Reading a nanobody interface, swap by swap

The target is a DUF4087 domain-containing protein from Acidovorax, or possibly one domain of it. Its site is made mostly of loops, which mix aromatic and acidic side chains with backbone groups available for hydrogen bonding.

Target sequence: MAQRPAQPPMPSTSRAAPLENRCGWFHNPTPGNATLTDRDGEWVISTQAGPEAEGDWPVFTDAQWKKTNGHYGHGCACMKVVVDRSEQRVLRIASATAKPLKACREDRALPRP

Starting nanobody: QVQLQESGGGLVQPGGSLRLSCAASGFTFSAYDMYWVRQAPEKGLEWVSTIMSGSDTTYYKDSVKGRFTVSRDNAKNTLYLQMNSLKPEDAAQYYCAKRGPGDFTHMPSQLSRGQGTQVTVSS

This is the structural model for those sequences.
């Protein structure tokens, strides 16, 4: 594997990924699988293969959650996260807030859940 | 009050087997999806397996598929984990868990769990 020549750090978010506020559909359709789908696409939080994002997932009330598989399903959330853009993964959740389902259903930038 | 009590851990050699049990009380066991999660020293909680209520559909972390089998006996309020072909990386404290009241996400750190039972795998 060839070594890279020494050069200054690239001015990009990949070296010092900031906390980003991302809002959209939080999906937990089956055990071990979770994603956040916002206007920029699908961000992986957890898979059965691993790895998993650090931090706590949003907590939803009954009114904020649509069941699709037993108690699994989806809700609407805003999350403050650190992401890996190249893999479209959430690395860490700093905070998460459940939103009414209507907030995502009426957001024209979001796909259907 | 919810109580979950794990047992059946111990020391085994690589390739060995253990059967974990979890005695449950204080809730309608048959109505809840049940979980096995584990924690190795200085690591976070890791989801291992789920068995759904009603259908008894099972799900596994990929690293344990084909080696571990989760099952339940609703008449005895007991959850089981049969662990075969154990590897050193399976060594951990194993917890039986259920979702909290009103919690519809299933993050391992957010589940209600017992005190755990230790599984040690050494050559």
């Amino acid at each position: 594997m060839a070594q890279r020549p020494a050069q200054p750090p690239m001015p990009s978010t990949s070296r010092a990924a900031p906390l980003e506020n991302r809002c959209g559909w939080f999906h937990n359709p089956t055990p071990g699988n979770a994603t956040l789908t916002d206007r920029d696409g699908e961000w992986v939080i957890s898979t059965q293969a691993g790895p998993e994002a650090e931090g706590d997932w949003p907590v939803f009330t009954d009114a904020q959650w649509k069941k699709t598989n037993g108690h699994y399903g989806h809700g609407c959330a805003c999350m403050k996260v650190v992401v890996d853009r190249s893999e479209q993964r959430v690395l860490r959740i700093a905070s998460a807030t459940a939103k009414p389902l209507k907030a995502c259903r009426e957001d024209r930038a979001l796909p259907r859940p | 009050q919810v109580q979950l009590q794990e047992s059946g851990g111990g020391l085994v050699q690589p390739g060995g087997s253990l059967r974990l049990s979890c005695a449950a009380s204080g809730f309608t066991f048959s109505a809840y999806d049940m979980y096995w999660v584990r924690q190795a020293p200085e690591k976070g909680l890791e989801w291992v397996s789920t068995i759904m209520s009603g259908s008894d559909t099972t799900y596994y972390k990929d690293s344990v598929k084909g080696r571990f089998t989760v099952s339940r006996d609703n008449a005895k309020n007991t959850l089981y984990l049969q662990m075969n072909s154990l590897k050193p990386e399976d060594a951990a404290q194993y917890y039986c868990a259920k979702r909290g009241p009103g919690d519809f996400t299933h993050m391992p750190s957010q589940l209600s769990r017992g005190q755990g039972t230790q599984v040690t795998v050494s050559s």

Every structure and binding verdict here is a prediction from a modelled interface, not a measurement. Numbering is sequential along each chain and follows no antibody scheme.

At the start, the binder's W47, T50 and Y59 gather around target P31. Its framework residues K61 and D62 meet target Q48, and K61 forms a salt bridge with target E52. Binder Y35, M52 and H106 touch target Y72, while the rest of CDR3 reaches target H71 and the stretch from W57 to K67. Each round makes one swap in the reference, meaning the best design so far.

Round 1 tries H106G in CDR3, which seems to help predicted binding. The histidine lies against target Y72. Glycine gives up that contact, but its backbone hydrogen-bonds to target N28, and binder M52 gains contact with target P31. Losing the side chain may let the loop settle closer. H106G is carried forward.

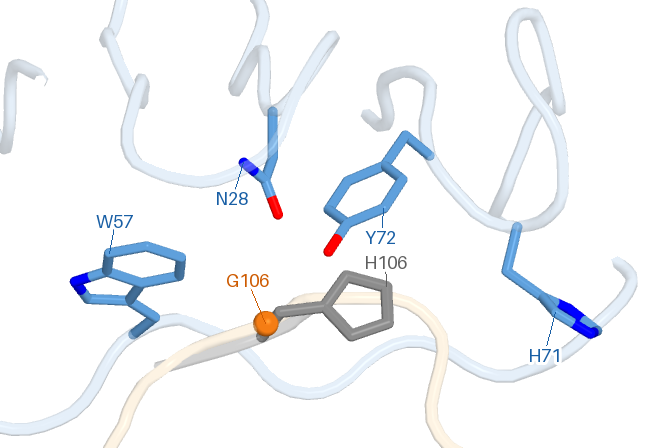
H106G, with the old side chain in gray, the new residue in orange and target N28, W57, H71 and Y72 in blue. Only one of the repeated predictions is pictured each time, with dashes for its possible hydrogen bonds; the description keeps to bonds found in a majority of the models.

Round 2 evaluates T50Y in CDR2, which is predicted to hurt binding badly. Threonine rests on target P31, whereas the tyrosine variant cannot be placed reliably on the target. The ring is plausibly too large for a spot shared with binder W47 and Y59. T50 stays.

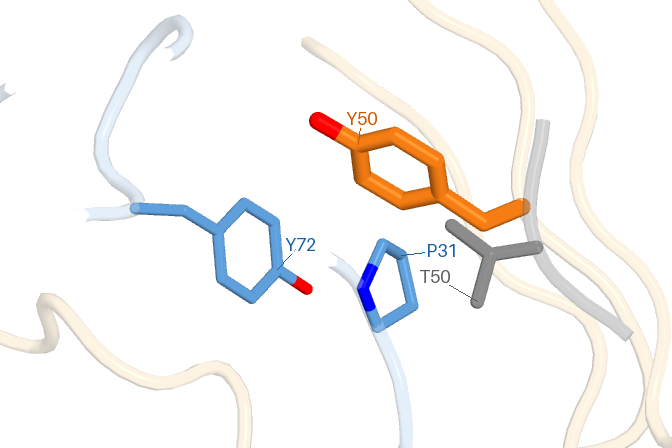
T50Y beside target P31 and Y72.

The call for T105M in round 3 is that predicted binding is sharply down. This CDR3 threonine touches target N28, W57, F60 and W65. Methionine keeps the aromatic contacts but leaves N28. Binder G106 also loses its bond to N28, and binder R99 lets go of target H71, which binder P101 now touches. The longer chain probably displaces the loop, and the swap is dropped.

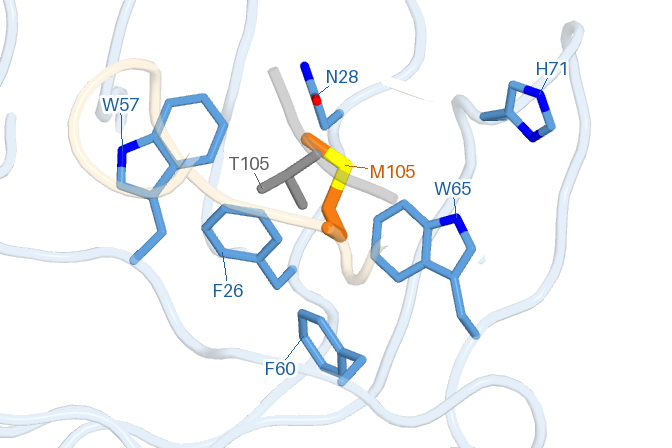
T105M among target F26, N28, W57, F60 and W65.

With R99P in round 4, the binder is expected to rank far below the reference. The CDR3 arginine leans on target H71 and hydrogen-bonds to it, while the proline variant has no trustworthy bound arrangement. Proline both removes the long side chain and constrains the backbone, and either could matter. R99 stays.

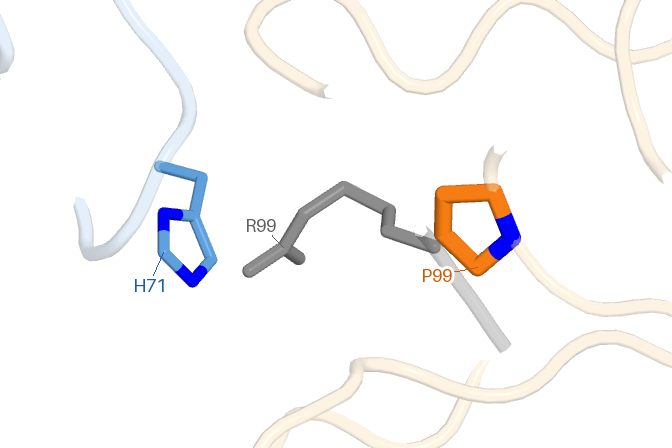
R99P beside target H71.

Versus the reference, D103Y in round 5 is predicted to bind far worse. This CDR3 aspartate has no steady target partner. Tyrosine reaches target K67, but binder M52 loses target P31, binder K61 loses target Q48, and binder R99 loses its hydrogen bond to target H71. The new contact may shift the whole binder, and D103 is kept.

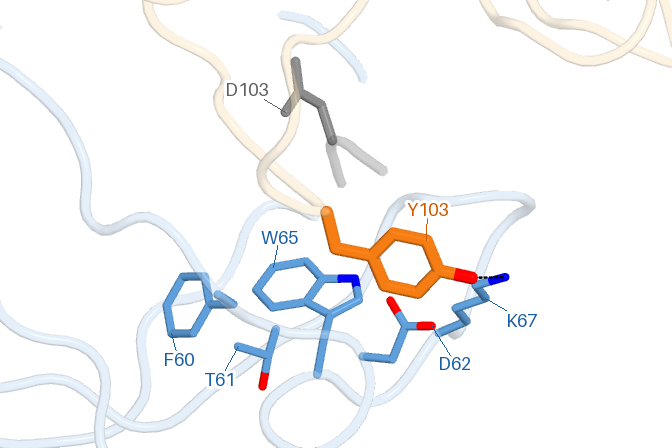
D103Y with target F60, D62, W65 and K67.

Round 6 tries F104Y in CDR3, which seems not to matter for predicted binding. Phenylalanine lies across target F60, T61, D62, W65 and K67. Tyrosine keeps all but F60 and hydrogen-bonds to target D62, while binder K61 gains a bond to the backbone of target G50. Gains and losses may cancel, and the reference is unchanged.

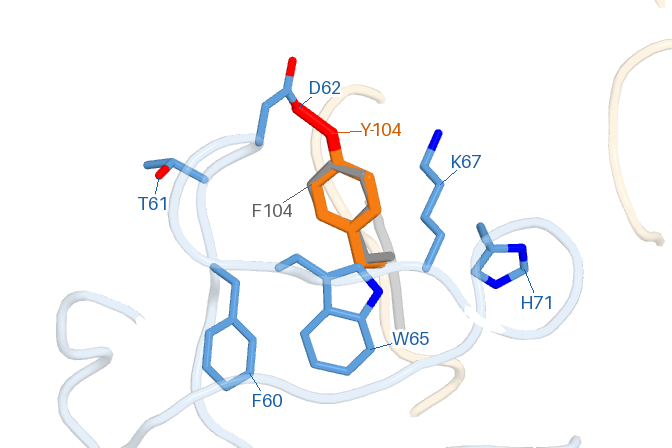
F104Y with target F60, T61, D62, W65 and K67.

Round 7 evaluates M107S in CDR3, which helps modelled binding. Methionine covers target D56 and W57, and serine touches only W57. Binder S109 now hydrogen-bonds to target D56, binder Q110 settles against it too, and binder K61 bonds to the backbone of target G50. The smaller residue appears to make room for its neighbours. M107S joins the reference.

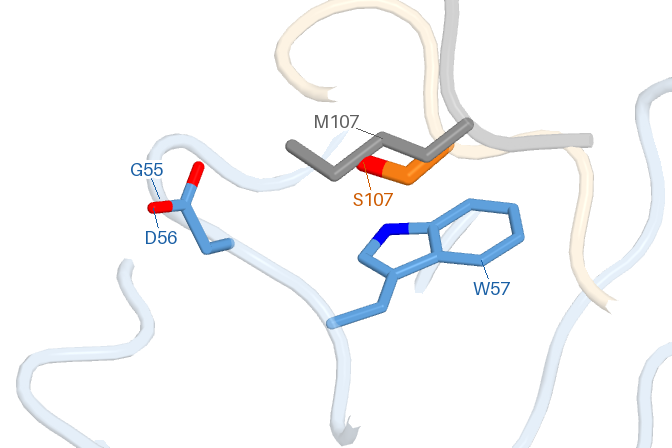
M107S beside target G55, D56 and W57.

For F104K in round 8, the call is that predicted binding is up. Lysine gives up the ring's contacts with target T61 and K67, still lies along target F60, D62 and W65, and forms a salt bridge with that aspartate, which sits in a helix. Binder T105 gains a hydrogen bond to target N28 as binder G106 loses its own, and binder R99 loses its bond to target H71. Lysine likely suits the spot by offering carbon to the rings and charge to the acid. F104K is carried forward.

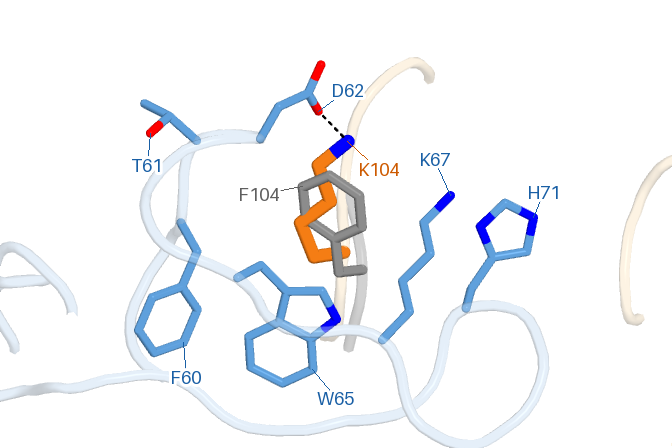
F104K with target F60, T61, D62, W65 and K67.

With Y35N in round 9, the binder is predicted to fall far below the reference. The CDR1 tyrosine hydrogen-bonds to target Y72, which asparagine only grazes, probably for lack of reach. Hydrogen bonds from binder W47, K61 and T105 to target E52, T47 and N28, respectively, also disappear. Y35 stays.

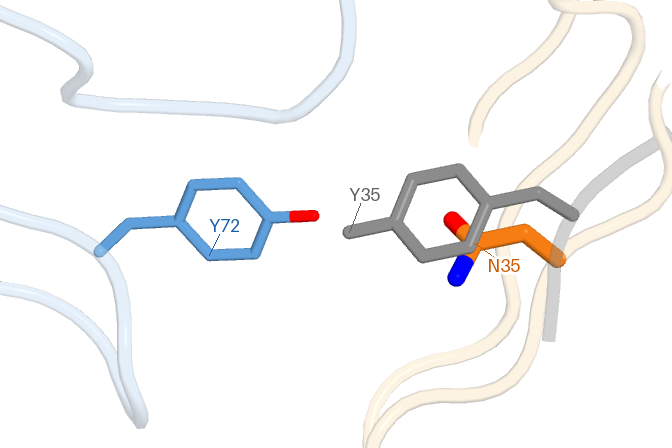
Y35N beside target Y72.

Against the reference, K104H in round 10 is expected to bind worse. Histidine touches the same target residues, but a hydrogen bond replaces the salt bridge to target D62. Binder R99 and G106 regain their hydrogen bonds, while binder T105 loses its bond and binder Q110 stops resting on target W57. Histidine is mostly neutral, so this result and the tyrosine one both suggest that charge is what helps here. K104 stays.

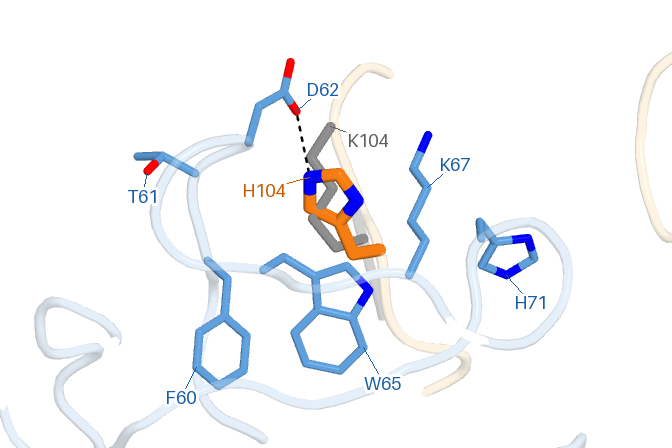
K104H with target F60, D62 and W65.

Round 11 tries S109Y in CDR3, which seems to hurt predicted binding greatly. Serine hydrogen-bonds to target D56, and with tyrosine no dependable complex emerges. Both have a hydroxyl, but tyrosine holds it much farther out on a ring that may not fit. S109 is kept.

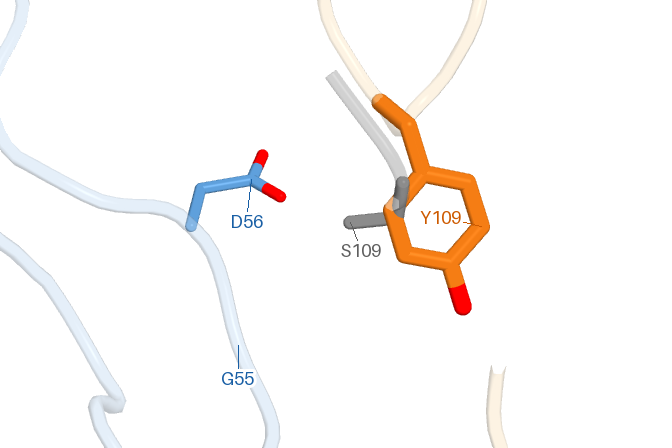
S109Y laid onto the earlier design's pose, beside target G55 and D56.

Round 12 evaluates R99T, which hurts computed binding. Arginine still rests on target H71, whereas threonine makes no lasting contact. Binder T105 also loses target F60, although binder S107 gains a bond to the backbone of target G55. Taken with the proline result, this suggests that arginine's reach matters even without its hydrogen bond. The reference stands.

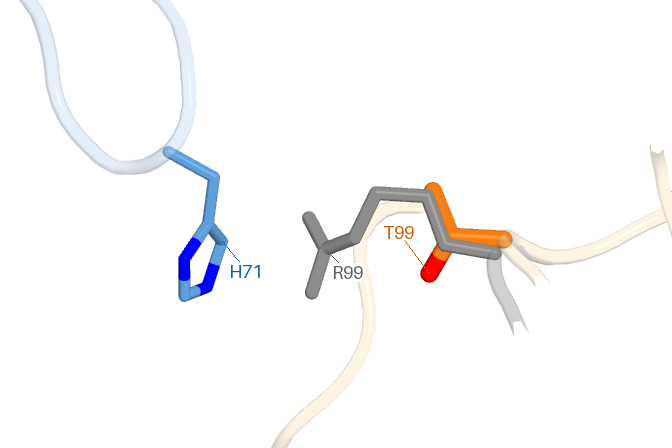
R99T beside target H71.

The call for S107W in round 13 is that modelled binding is steeply down. Tryptophan keeps serine's contact with target W57, adds target E52 and bonds to the backbone of target G55. Yet binder W47, K61 and T105 lose their hydrogen bonds to target E52, T47 and N28. Its bulk seems to buy local contact at the expense of the wider fit, and the swap is dropped.

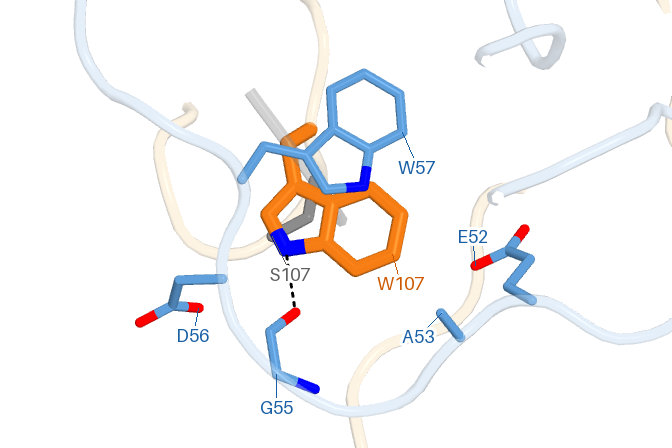
S107W with target E52, G55, D56 and W57.

With S107D in round 14, the binder is expected to rank far below the reference. Serine sits against target W57, but the aspartate variant's placement is too uncertain to read contacts from. Aspartate is fairly small, so repulsion from nearby target D56 is a likelier cause than crowding. S107 stays.

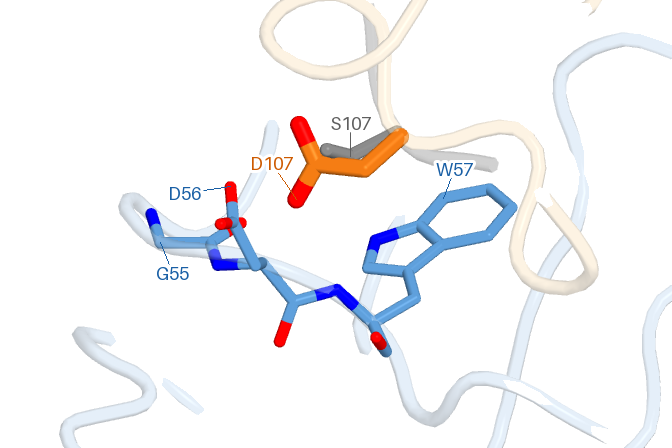
S107D laid onto the earlier design's pose, beside target G55, D56 and W57.

Versus the reference, T105N in round 15 is predicted to bind far worse. Threonine bonds to target N28 and nestles among target W57, F60 and W65, while asparagine touches target Y72 instead. Since methionine also fares poorly, the position appears to need threonine's compact pairing of a hydroxyl and a methyl. T105 is kept.

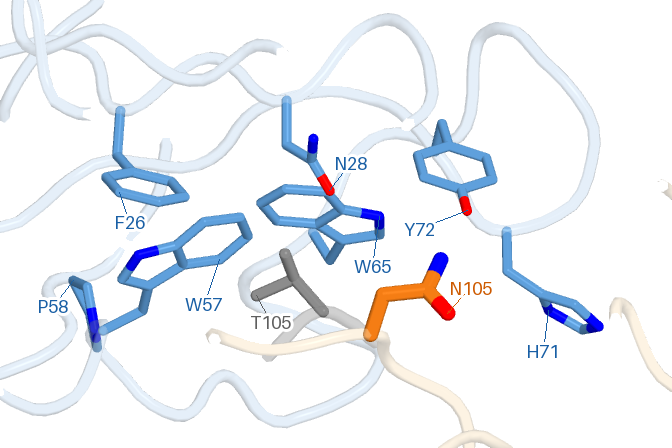
T105N with target N28, W57, W65 and Y72.

Round 16 tries S107M, which seems to hurt predicted binding severely. Methionine again covers target D56 as well as W57, and binder S109 loses its bond to D56. Binder W47 and T105 lose hydrogen bonds too, though binder G106 regains its bond to target N28. This mirrors round 7, now with lysine at binder position 104, and serine remains.

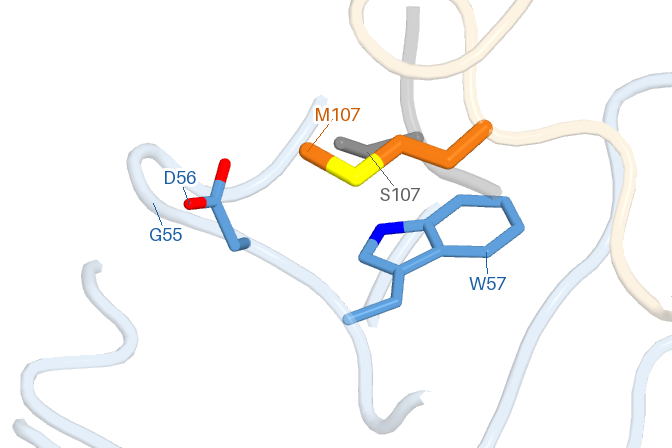
S107M beside target G55, D56 and W57.

Round 17 evaluates Q110H in CDR3, which is predicted to hurt binding badly. Glutamine lies against target D56 and W57 and hydrogen-bonds to the W57 backbone. Histidine keeps only the D56 contact. Binder T105 loses its bond to target N28, while binder R99 and G106 recover theirs. The rigid ring probably cannot reach the backbone as glutamine's flexible side chain does. Q110 stays.

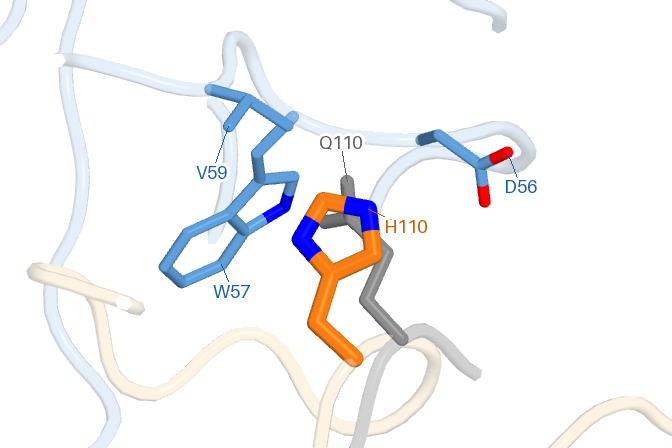
Q110H beside target D56, W57 and V59.

The best design of the series carries H106G, M107S and F104K. It is predicted to bind far better than the start, and its interface is modelled with confidence.

Final nanobody: QVQLQESGGGLVQPGGSLRLSCAASGFTFSAYDMYWVRQAPEKGLEWVSTIMSGSDTTYYKDSVKGRFTVSRDNAKNTLYLQMNSLKPEDAAQYYCAKRGPGDKTGSPSQLSRGQGTQVTVSS

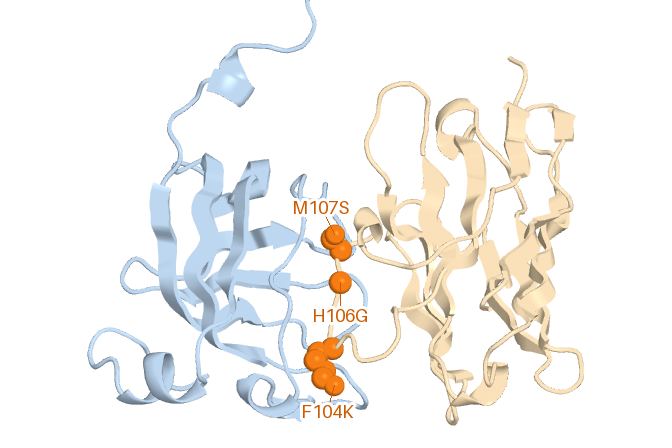
The final complex, with the target in pale blue, the binder in pale orange and the side chains that differ from the start as orange spheres.

The predictions favor a binder whose CDR3 fits closely against this target. That means a positive, flexible side chain at 104 for target D62, threonine at 105 between target N28 and the aromatic rings, glycine over histidine at 106, and a small, uncharged residue at 107. Binder S109 and Q110 supply hydrogen bonds to target D56 and the W57 backbone, and the long side chains of binder R99 and Y35 reach target H71 and Y72. Around target P31, Q48 and E52, binder W47, Y59, K61 and D62 also carry the interface, though none is varied here, and binder position 50 favors threonine over tyrosine.

The predictions disfavor bulky replacements at binder positions 50, 103, 105, 107 and 109, an acid at 107, histidine at 110, and shorter side chains at 35 and 99. Above all, they disfavor a new local contact that costs hydrogen bonds across the rest of the interface.